The target is a bacterial DUF2116 family Zn-ribbon domain-containing protein.

Target sequence: MKGCLECGRELLGRCDKKYCSDGCRNSYNNRVHREEMEESRLINRILNNNRKILKGLIIAGRRSSTLLELSEKGFNFRYSTSFEMKKNRKVVIYCYNYSYIIGSKGIVYVAQKII

Starting nanobody binder, numbered sequentially along its chain: QVQLQESGGGLVQAGGSLRLSCAASGRIFSTDNFGWFRQAPGTEREFVAAIERNGGSTYYADSVKGRFTISIDKAKNTVYLQMNSLKPEDTAVYYCAAATITRGNVRYSYWGQGTQVTVSS

Co-folded model of the target and the binder:
């Protein structure tokens, strides 16, 4: 026995029916869209915070940091905007217009991306 | 090619205020940022504040946010650091610096001689 994906009421008729009405279909789709938008907003907040941290280092004249220092500043290493594999196996990670390379011994090299 | 001279340092009681000045001369149009750094005995030089020469955007170390204000008078080519609510921890030699942008990096290549700020409890 199948229930409507939005309201849970018993569905009558064809076995491939998912909604009891067009109203429930629209409500379900709108709710799913809002949930996707919430995830995007969270990820953007994380990325913007990471960008702010990298910018702060650059403006202070720094060219490097450490995994520990960045973690203490609230940097989230799980998210980036892109990355690029360089020759010699270096991975350059981008956060919008800033870049970082995780080097040996926990050293992290930072720069502003040149466009 | 840029000369920087700080002034306005001195002795002040905790909770007091002080304004530092940095007179810039020479080829200042070739710089993009001015900054203030400080160094206490036995520590590394630390960033305090910076201002973009053209756009006026300002940046502060977390330890001074809300207490310090950086500004620039373009007509006088002078950078200021207004320091309010001073704490003994702010005691240091304060350096004015000017930066150029090279390949997307901010590089502080010009430095003043420093001015002593001492905050007594």
């Amino acid at each position: 026995m199948k229930g409507c994906l939005e309201c849970g009421r018993e569905l009558l008729g064809r076995c491939d029916k998912k909604y009891c009405s067009d109203g429930c279909r629209n409500s379900y789709n709108n709710r799913v869209h809002r949930e996707e938008m919430e995830e995007s907003r969270l990820i953007n907040r994380i990325l913007n915070n990471n960008r702010k941290i990298l910018k702060g280092l650059i403006i202070a004249g720094r060219r490097s940091s450490t995994l520990l220092e960045l973690s203490e500043k609230g940097f989230n290493f799980r998210y980036s905007t892109s990355f690029e594999m360089k020759k010699n196996r270096k991975v350059v990670i981008y956060c919008y217009n800033y870049s970082y390379i995780i080097g040996s011994k926990g050293i992290v090299y930072v720069a502003q991306k040149i466009i | 090619q840029v000369q920087l001279q700080e002034s306005g340092g001195g002795l002040v009681q905790a909770g007091g205020s002080l304004r530092l000045s940095c007179a810039a001369s020479g080829r200042i149009f070739s710089t993009d940022n001015f900054g203030w750094f400080r160094q206490a005995p036995g520590t590394e030089r630390e960033f305090v504040a910076a201002i973009e020469r053209n756009g006026g955007s300002t940046y502060y170390a977390d330890s001074v946010k809300g207490r310090f204000t950086i500004s620039i008078d373009k007509a006088k080519n002078t950078v200021y650091l207004q320091m309010n609510s001073l704490k003994p921890e702010d005691t240091a030699v304060y350096y004015c610096a000017a930066a150029t942008i090279t390949r997307g990096n901010v590089r502080y290549s010009y430095w003043g001689q420093g001015t002593q700020v001492t905050v007594s409890s």

All structures and binding outcomes here are computed, not measured.

## Round 1: position 59

Q: Should a binder with isoleucine in place of Tyr59 bind worse than the starting design?

A: Yes, it is predicted to bind worse and is dropped. The tyrosine, in CDR2, rests against target Lys55 and Ile59. With isoleucine, no reliable binding arrangement emerges, so contacts cannot explain the loss.

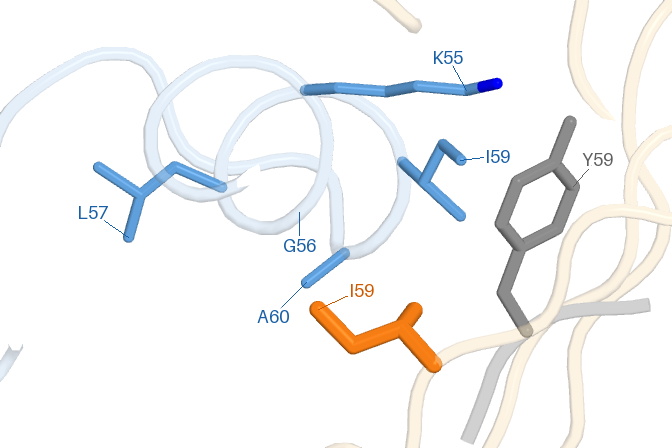
Isoleucine (orange) in place of Tyr59 (gray), with target residues including Lys55 and Ile59 (blue). Dashes in these pictures mark polar contacts in a single prediction; only those that persist from model to model count as bonds in the text.

## Round 2: position 59 again

Q: Would glutamate in place of Tyr59 mature affinity?

A: No, predicted affinity stays about flat, and tyrosine remains. Glutamate lies against target Gly56 and Ile59, while binder Ser57 gains a hydrogen bond to target Lys55. A side chain with reach and a polar tip may suit this site better than isoleucine.

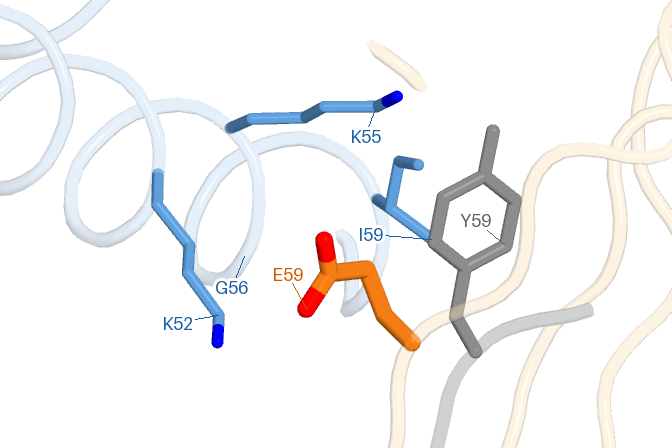
Glutamate in place of Tyr59, with target Lys52, Lys55, Gly56 and Ile59.

## Round 3: position 33

Q: Does valine in place of Asn33 make a better binder?

A: Yes, it is predicted to, and the mutation is kept. In CDR1, asparagine only grazes target Ile59, whereas valine packs against it, plausibly a better hydrophobic match. Binder Val106 also reaches that isoleucine, and binder Asp62 gains a salt bridge to target Lys73.

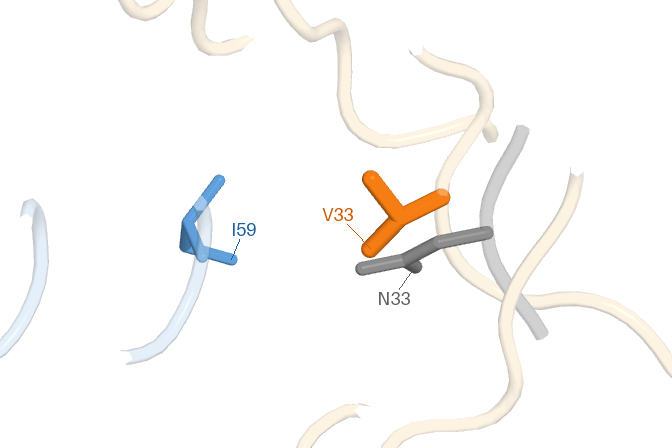
Valine in place of Asn33, with target Ile59.

## Round 4: positions 59, 104 and 108

Q: Is a variant with aspartate in place of Tyr59, threonine in place of Gly104 and valine in place of Tyr108 an improvement over the best design so far?

A: No, it is a large predicted step backward and is discarded. Beforehand, binder Tyr59 hydrogen-bonds to target Lys55. In CDR3, Gly104 skims the target's C-terminal stretch and Tyr108 hydrogen-bonds to the backbone of target Ile59. The variant cannot be placed reliably, and no single mutation can be blamed.

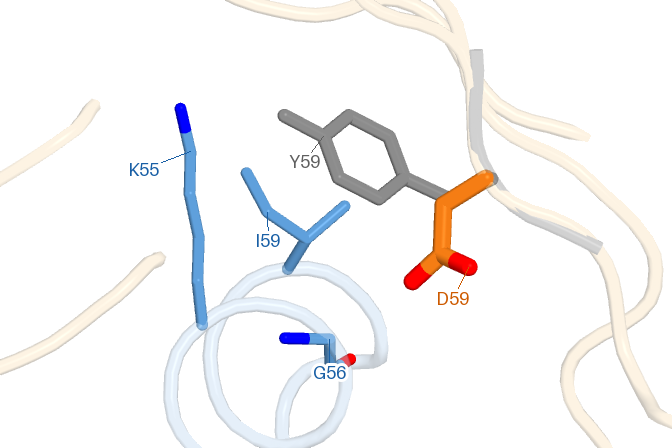
Aspartate in place of Tyr59, overlaid on the earlier pose, with target Lys55, Gly56 and Ile59.

## Round 5: position 99

Q: With methionine in place of Ala99, does the binder retain less affinity?

A: No, it is predicted to hold more, and methionine stays. Alanine, in CDR3, has no lasting target contact, while the longer methionine reaches target Ile58. This hydrophobic contact apparently outweighs losses elsewhere, including binder Asp62's salt bridge.

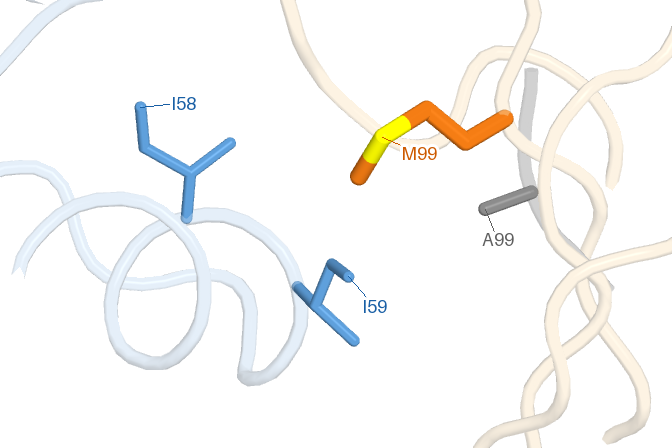
Methionine in place of Ala99, with target Ile58 and Ile59.

## Round 6: position 32

Q: Should tyrosine in place of Asp32 weaken binding?

A: No, binding is expected to improve, and the mutation is carried forward. Aspartate makes no consistent contact, and tyrosine only brushes target Ile114. The benefit may be indirect: binder Gly104 and Val106 gain backbone-to-backbone hydrogen bonds with target Ile114 and Gln112, respectively, and binder Asn105 hydrogen-bonds to target Lys113.

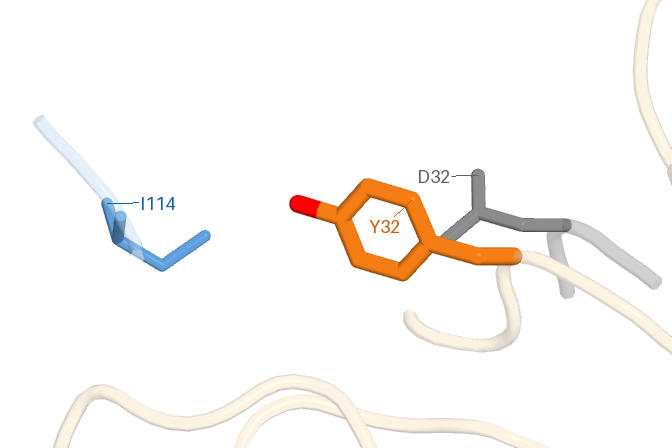
Tyrosine in place of Asp32, with target Ile114.

## Round 7: positions 106 to 108

Q: Would leucine in place of Val106, tryptophan in place of Arg107 and valine in place of Tyr108 mature affinity?

A: No, they sharply erode predicted affinity and are dropped. The binder sits differently, with Leu106 and Val108 against target Ile43. These positions lose their hydrogen bonds to target Gln112 and Ile59, which may have anchored CDR3.

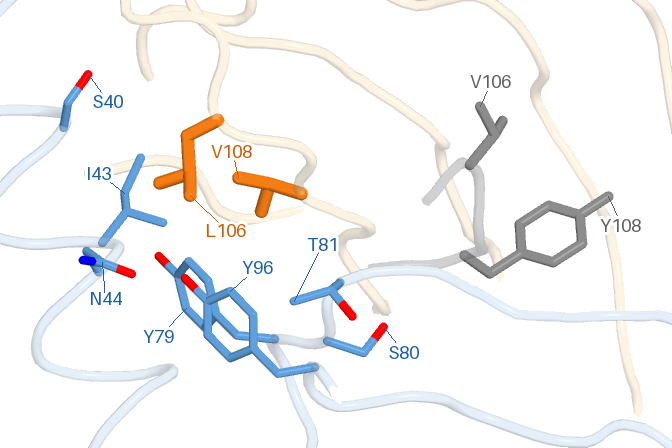
Leucine in place of Val106 and valine in place of Tyr108, with the old binder overlaid on the new pose and target residues including Ile43 and Asn44.

## Round 8: positions 52, 104 and 105

Q: Do lysine in place of Glu52, leucine in place of Gly104 and aspartate in place of Asn105 make a better binder?

A: No, the prediction is a worse one, so none is kept. Glu52, in CDR2, forms a salt bridge with target Lys55, which lysine would presumably repel. Binder position 104 loses its backbone bond to target Ile114, and position 105 trades a hydrogen bond to target Lys113 for a salt bridge with target Arg63.

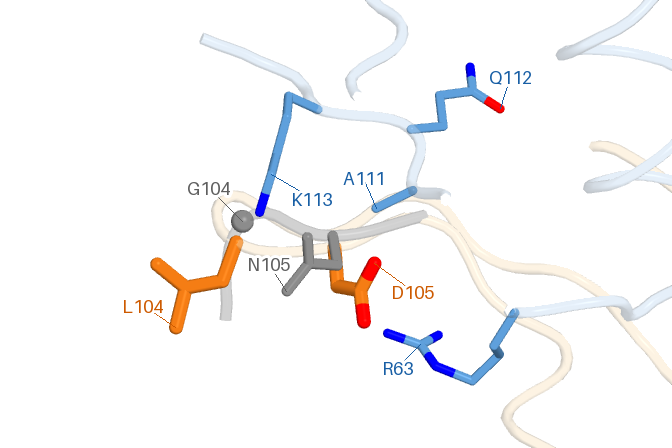
Aspartate in place of Asn105 and leucine in place of Gly104, with target Arg63 and Ala111 through Lys113.

## Round 9: positions 101, 105 and 106

Q: Are leucine in place of Ile101, glycine in place of Asn105 and leucine in place of Val106 an improvement?

A: Yes, a predicted improvement, and all three join the best design so far. Binder positions 101 and 106 move their packing from target Ile114 to Ile115, and 106 keeps its backbone bond to target Gln112. The new hydrophobic fit may offset hydrogen bonds lost at binder positions 104 and 105, though no mutation can be credited alone.

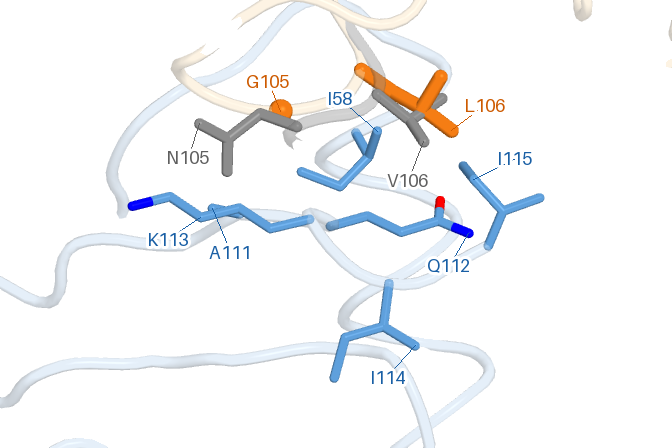
Leucine in place of Val106 and glycine in place of Asn105, with target Ile58 and Ala111 through Ile115.

## Round 10: positions 33, 105 and 106

Q: With phenylalanine in place of Val33, glutamine in place of Gly105 and methionine in place of Leu106, does the binder retain less affinity?

A: Yes, it is predicted to retain less and is set aside. Phenylalanine still meets target Ile59 and glutamine reaches target Ala111, but methionine lacks leucine's contact with target Ile115. Binder Glu52 also loses its salt bridge. Either loss could matter.

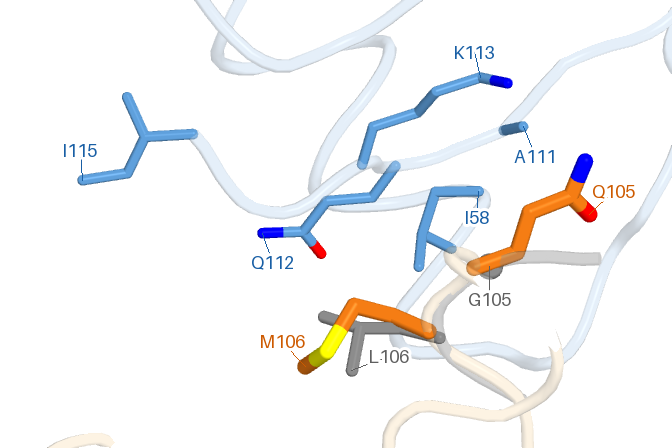
Methionine in place of Leu106 and glutamine in place of Gly105, with target residues including Ala111, Gln112 and Ile115.

## Round 11: position 99

Q: Should a variant with isoleucine in place of Met99 bind worse than the best design so far?

A: Yes, modelled binding is far worse, so methionine stays. Isoleucine loses the contact with target Ile58, the binder shifts, and its Tyr59 no longer hydrogen-bonds to target Lys55. Since alanine also falls short, reach seems to matter beyond hydrophobicity.

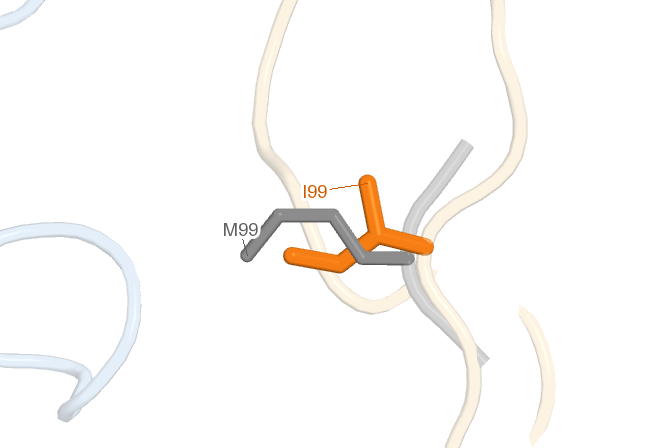
Isoleucine in place of Met99, with the old binder overlaid on the new pose and no target residue near enough to draw.

## Round 12: position 108

Q: Would glutamine in place of Tyr108 mature affinity?

A: No, it severely erodes computed affinity and is dropped. Tyrosine hydrogen-bonds to the backbone of target Ile59 and lies against that residue and target Gly61. Glutamine maintains none of this, and the binder shifts, separating its Met99 from target Ile58. Polarity without the ring appears insufficient.

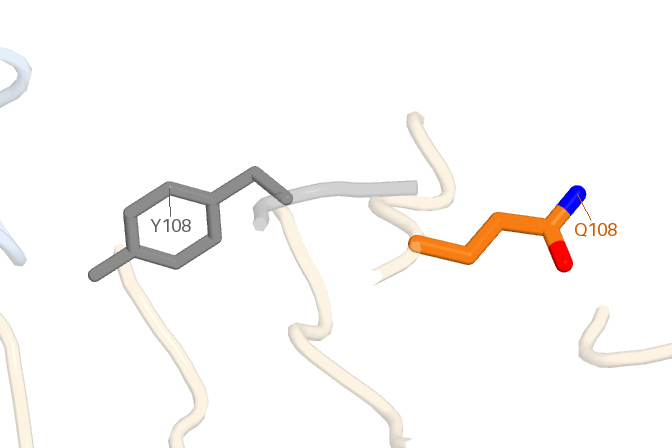
Glutamine in place of Tyr108, with the old binder overlaid on the new pose and no target residue within drawing range.

## Round 13: position 108 again

Q: Does tryptophan in place of Tyr108 make a better binder?

A: No, a far worse one is predicted, so tyrosine remains. Tryptophan preserves the hydrogen bond and packing with target Ile59 but loses target Gly61. The binder shifts, losing Met99's contact with target Ile58 and Tyr59's bond to target Lys55. The larger ring may not fit the original arrangement.

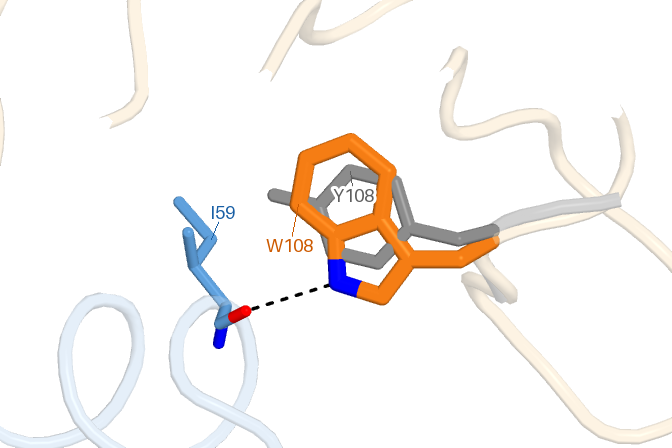
Tryptophan in place of Tyr108, with target Ile59 and the old binder overlaid on the new pose.

## Round 14: position 105

Q: Is arginine in place of Gly105 an improvement?

A: No, it is a predicted step backward, and glycine stays. Glycine lightly touches target Gln112 and Lys113, while arginine leans on target Ala111, and binder Leu101 and Leu106 gain contact with target Ile114. These added contacts do not explain the decline.

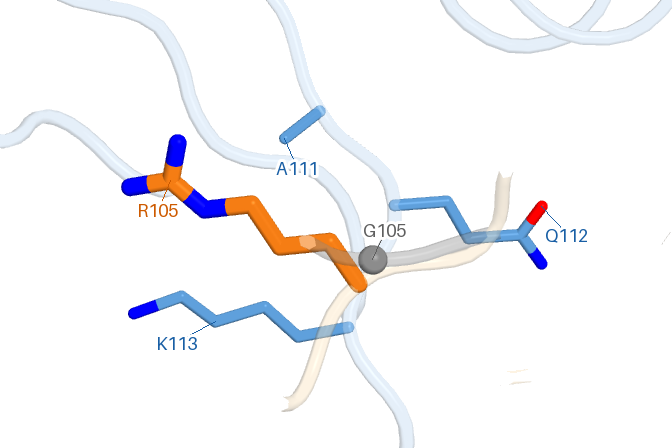
Arginine in place of Gly105, with target Ala111, Gln112 and Lys113.

## Round 15: position 101

Q: With phenylalanine in place of Leu101, does the binder retain less affinity?

A: Yes, it is expected to retain less, so leucine is kept. Packing moves from target Ile115 to Ile114, which the original isoleucine also contacts. Leucine's shape may better suit the target's last residue.

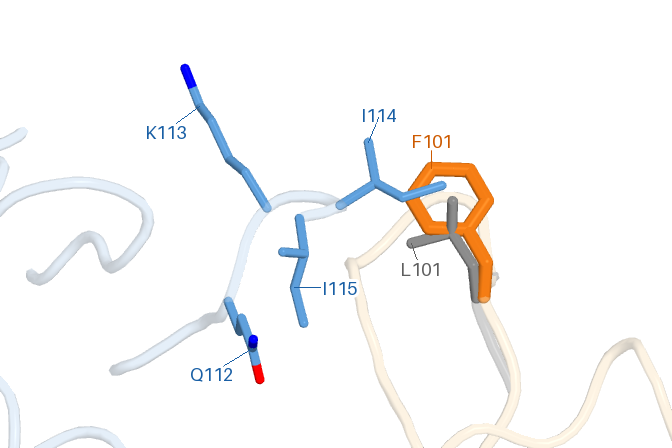
Phenylalanine in place of Leu101, with target Gln112 through Ile115.

## Round 16: positions 50, 52 and 107

Q: Should valine in place of Ala50, arginine in place of Glu52 and asparagine in place of Arg107 weaken binding?

A: Yes, predicted binding is far worse, and the variant is discarded. Beforehand, Ala50 grazes target Ile59, Glu52 pairs with target Lys55, and Arg107 rests against target Arg63 despite their like charges. The variant has no dependable pose, so charge reversal at position 52 is only a possible cause.

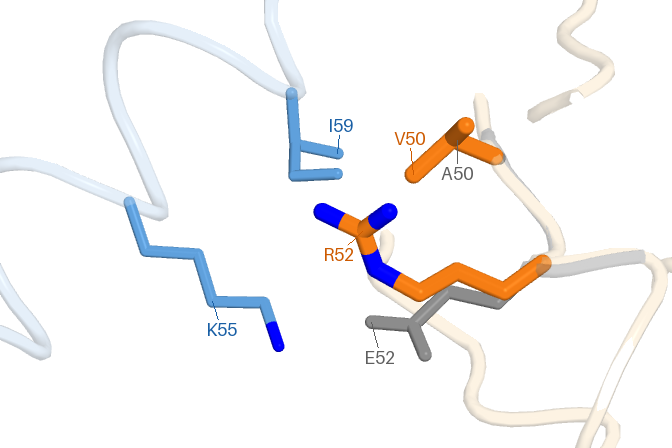
Arginine in place of Glu52 and valine in place of Ala50, overlaid on the earlier pose, with target Lys55 and Ile59.

## Round 17: positions 32, 50 and 52

Q: Would tryptophan in place of Tyr32, asparagine in place of Ala50 and aspartate in place of Glu52 mature affinity?

A: No, they greatly erode predicted affinity and are dropped. In the best design so far, Tyr32 contacts target Ile115. Tryptophan might crowd that spot, asparagine adds polarity near target Ile59, and aspartate might not reach target Lys55. Without a trustworthy pose, these remain guesses.

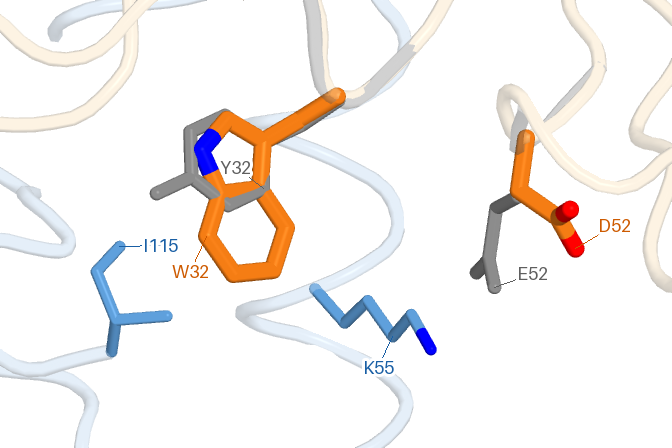
Tryptophan in place of Tyr32 and aspartate in place of Glu52, overlaid on the earlier pose, with target Lys55 and Ile115.

## What the predictions favor

The overall best design comes from round 9 and is predicted to bind far better than the start, with a confidently modelled interface. Its new residues are Tyr32, Val33, Met99, Leu101, Gly105 and Leu106.

Final sequence: QVQLQESGGGLVQAGGSLRLSCAASGRIFSTYVFGWFRQAPGTEREFVAAIERNGGSTYYADSVKGRFTISIDKAKNTVYLQMNSLKPEDTAVYYCAAMTLTRGGLRYSYWGQGTQVTVSS

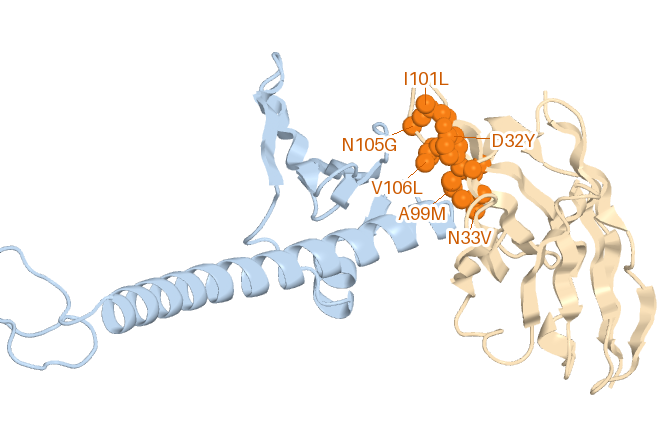
The final complex, with the target pale blue, the binder pale orange and changed side chains as orange spheres.

The predictions favor hydrophobic cover for the target's helical Ile58, Ile59 and Ala60, supplied by the binder's Val33, long Met99 and framework Phe37 and Phe47. They strongly favor tyrosine at binder position 108, combining a ring with a hydrogen bond. Target Lys55 is served by the binder's acidic Glu52 and polar-tipped Tyr59. At the target's C-terminus, binder Tyr32, Leu101 and Leu106 gather around Ile115, with Leu106 also bonding to the target backbone.

The predictions argue against alanine or isoleucine at binder position 99, glutamine or tryptophan at 108, isoleucine at 59, phenylalanine at 101 and arginine at 105. Positive charge at 52 also looks unfavorable, though that evidence comes only from combined mutations.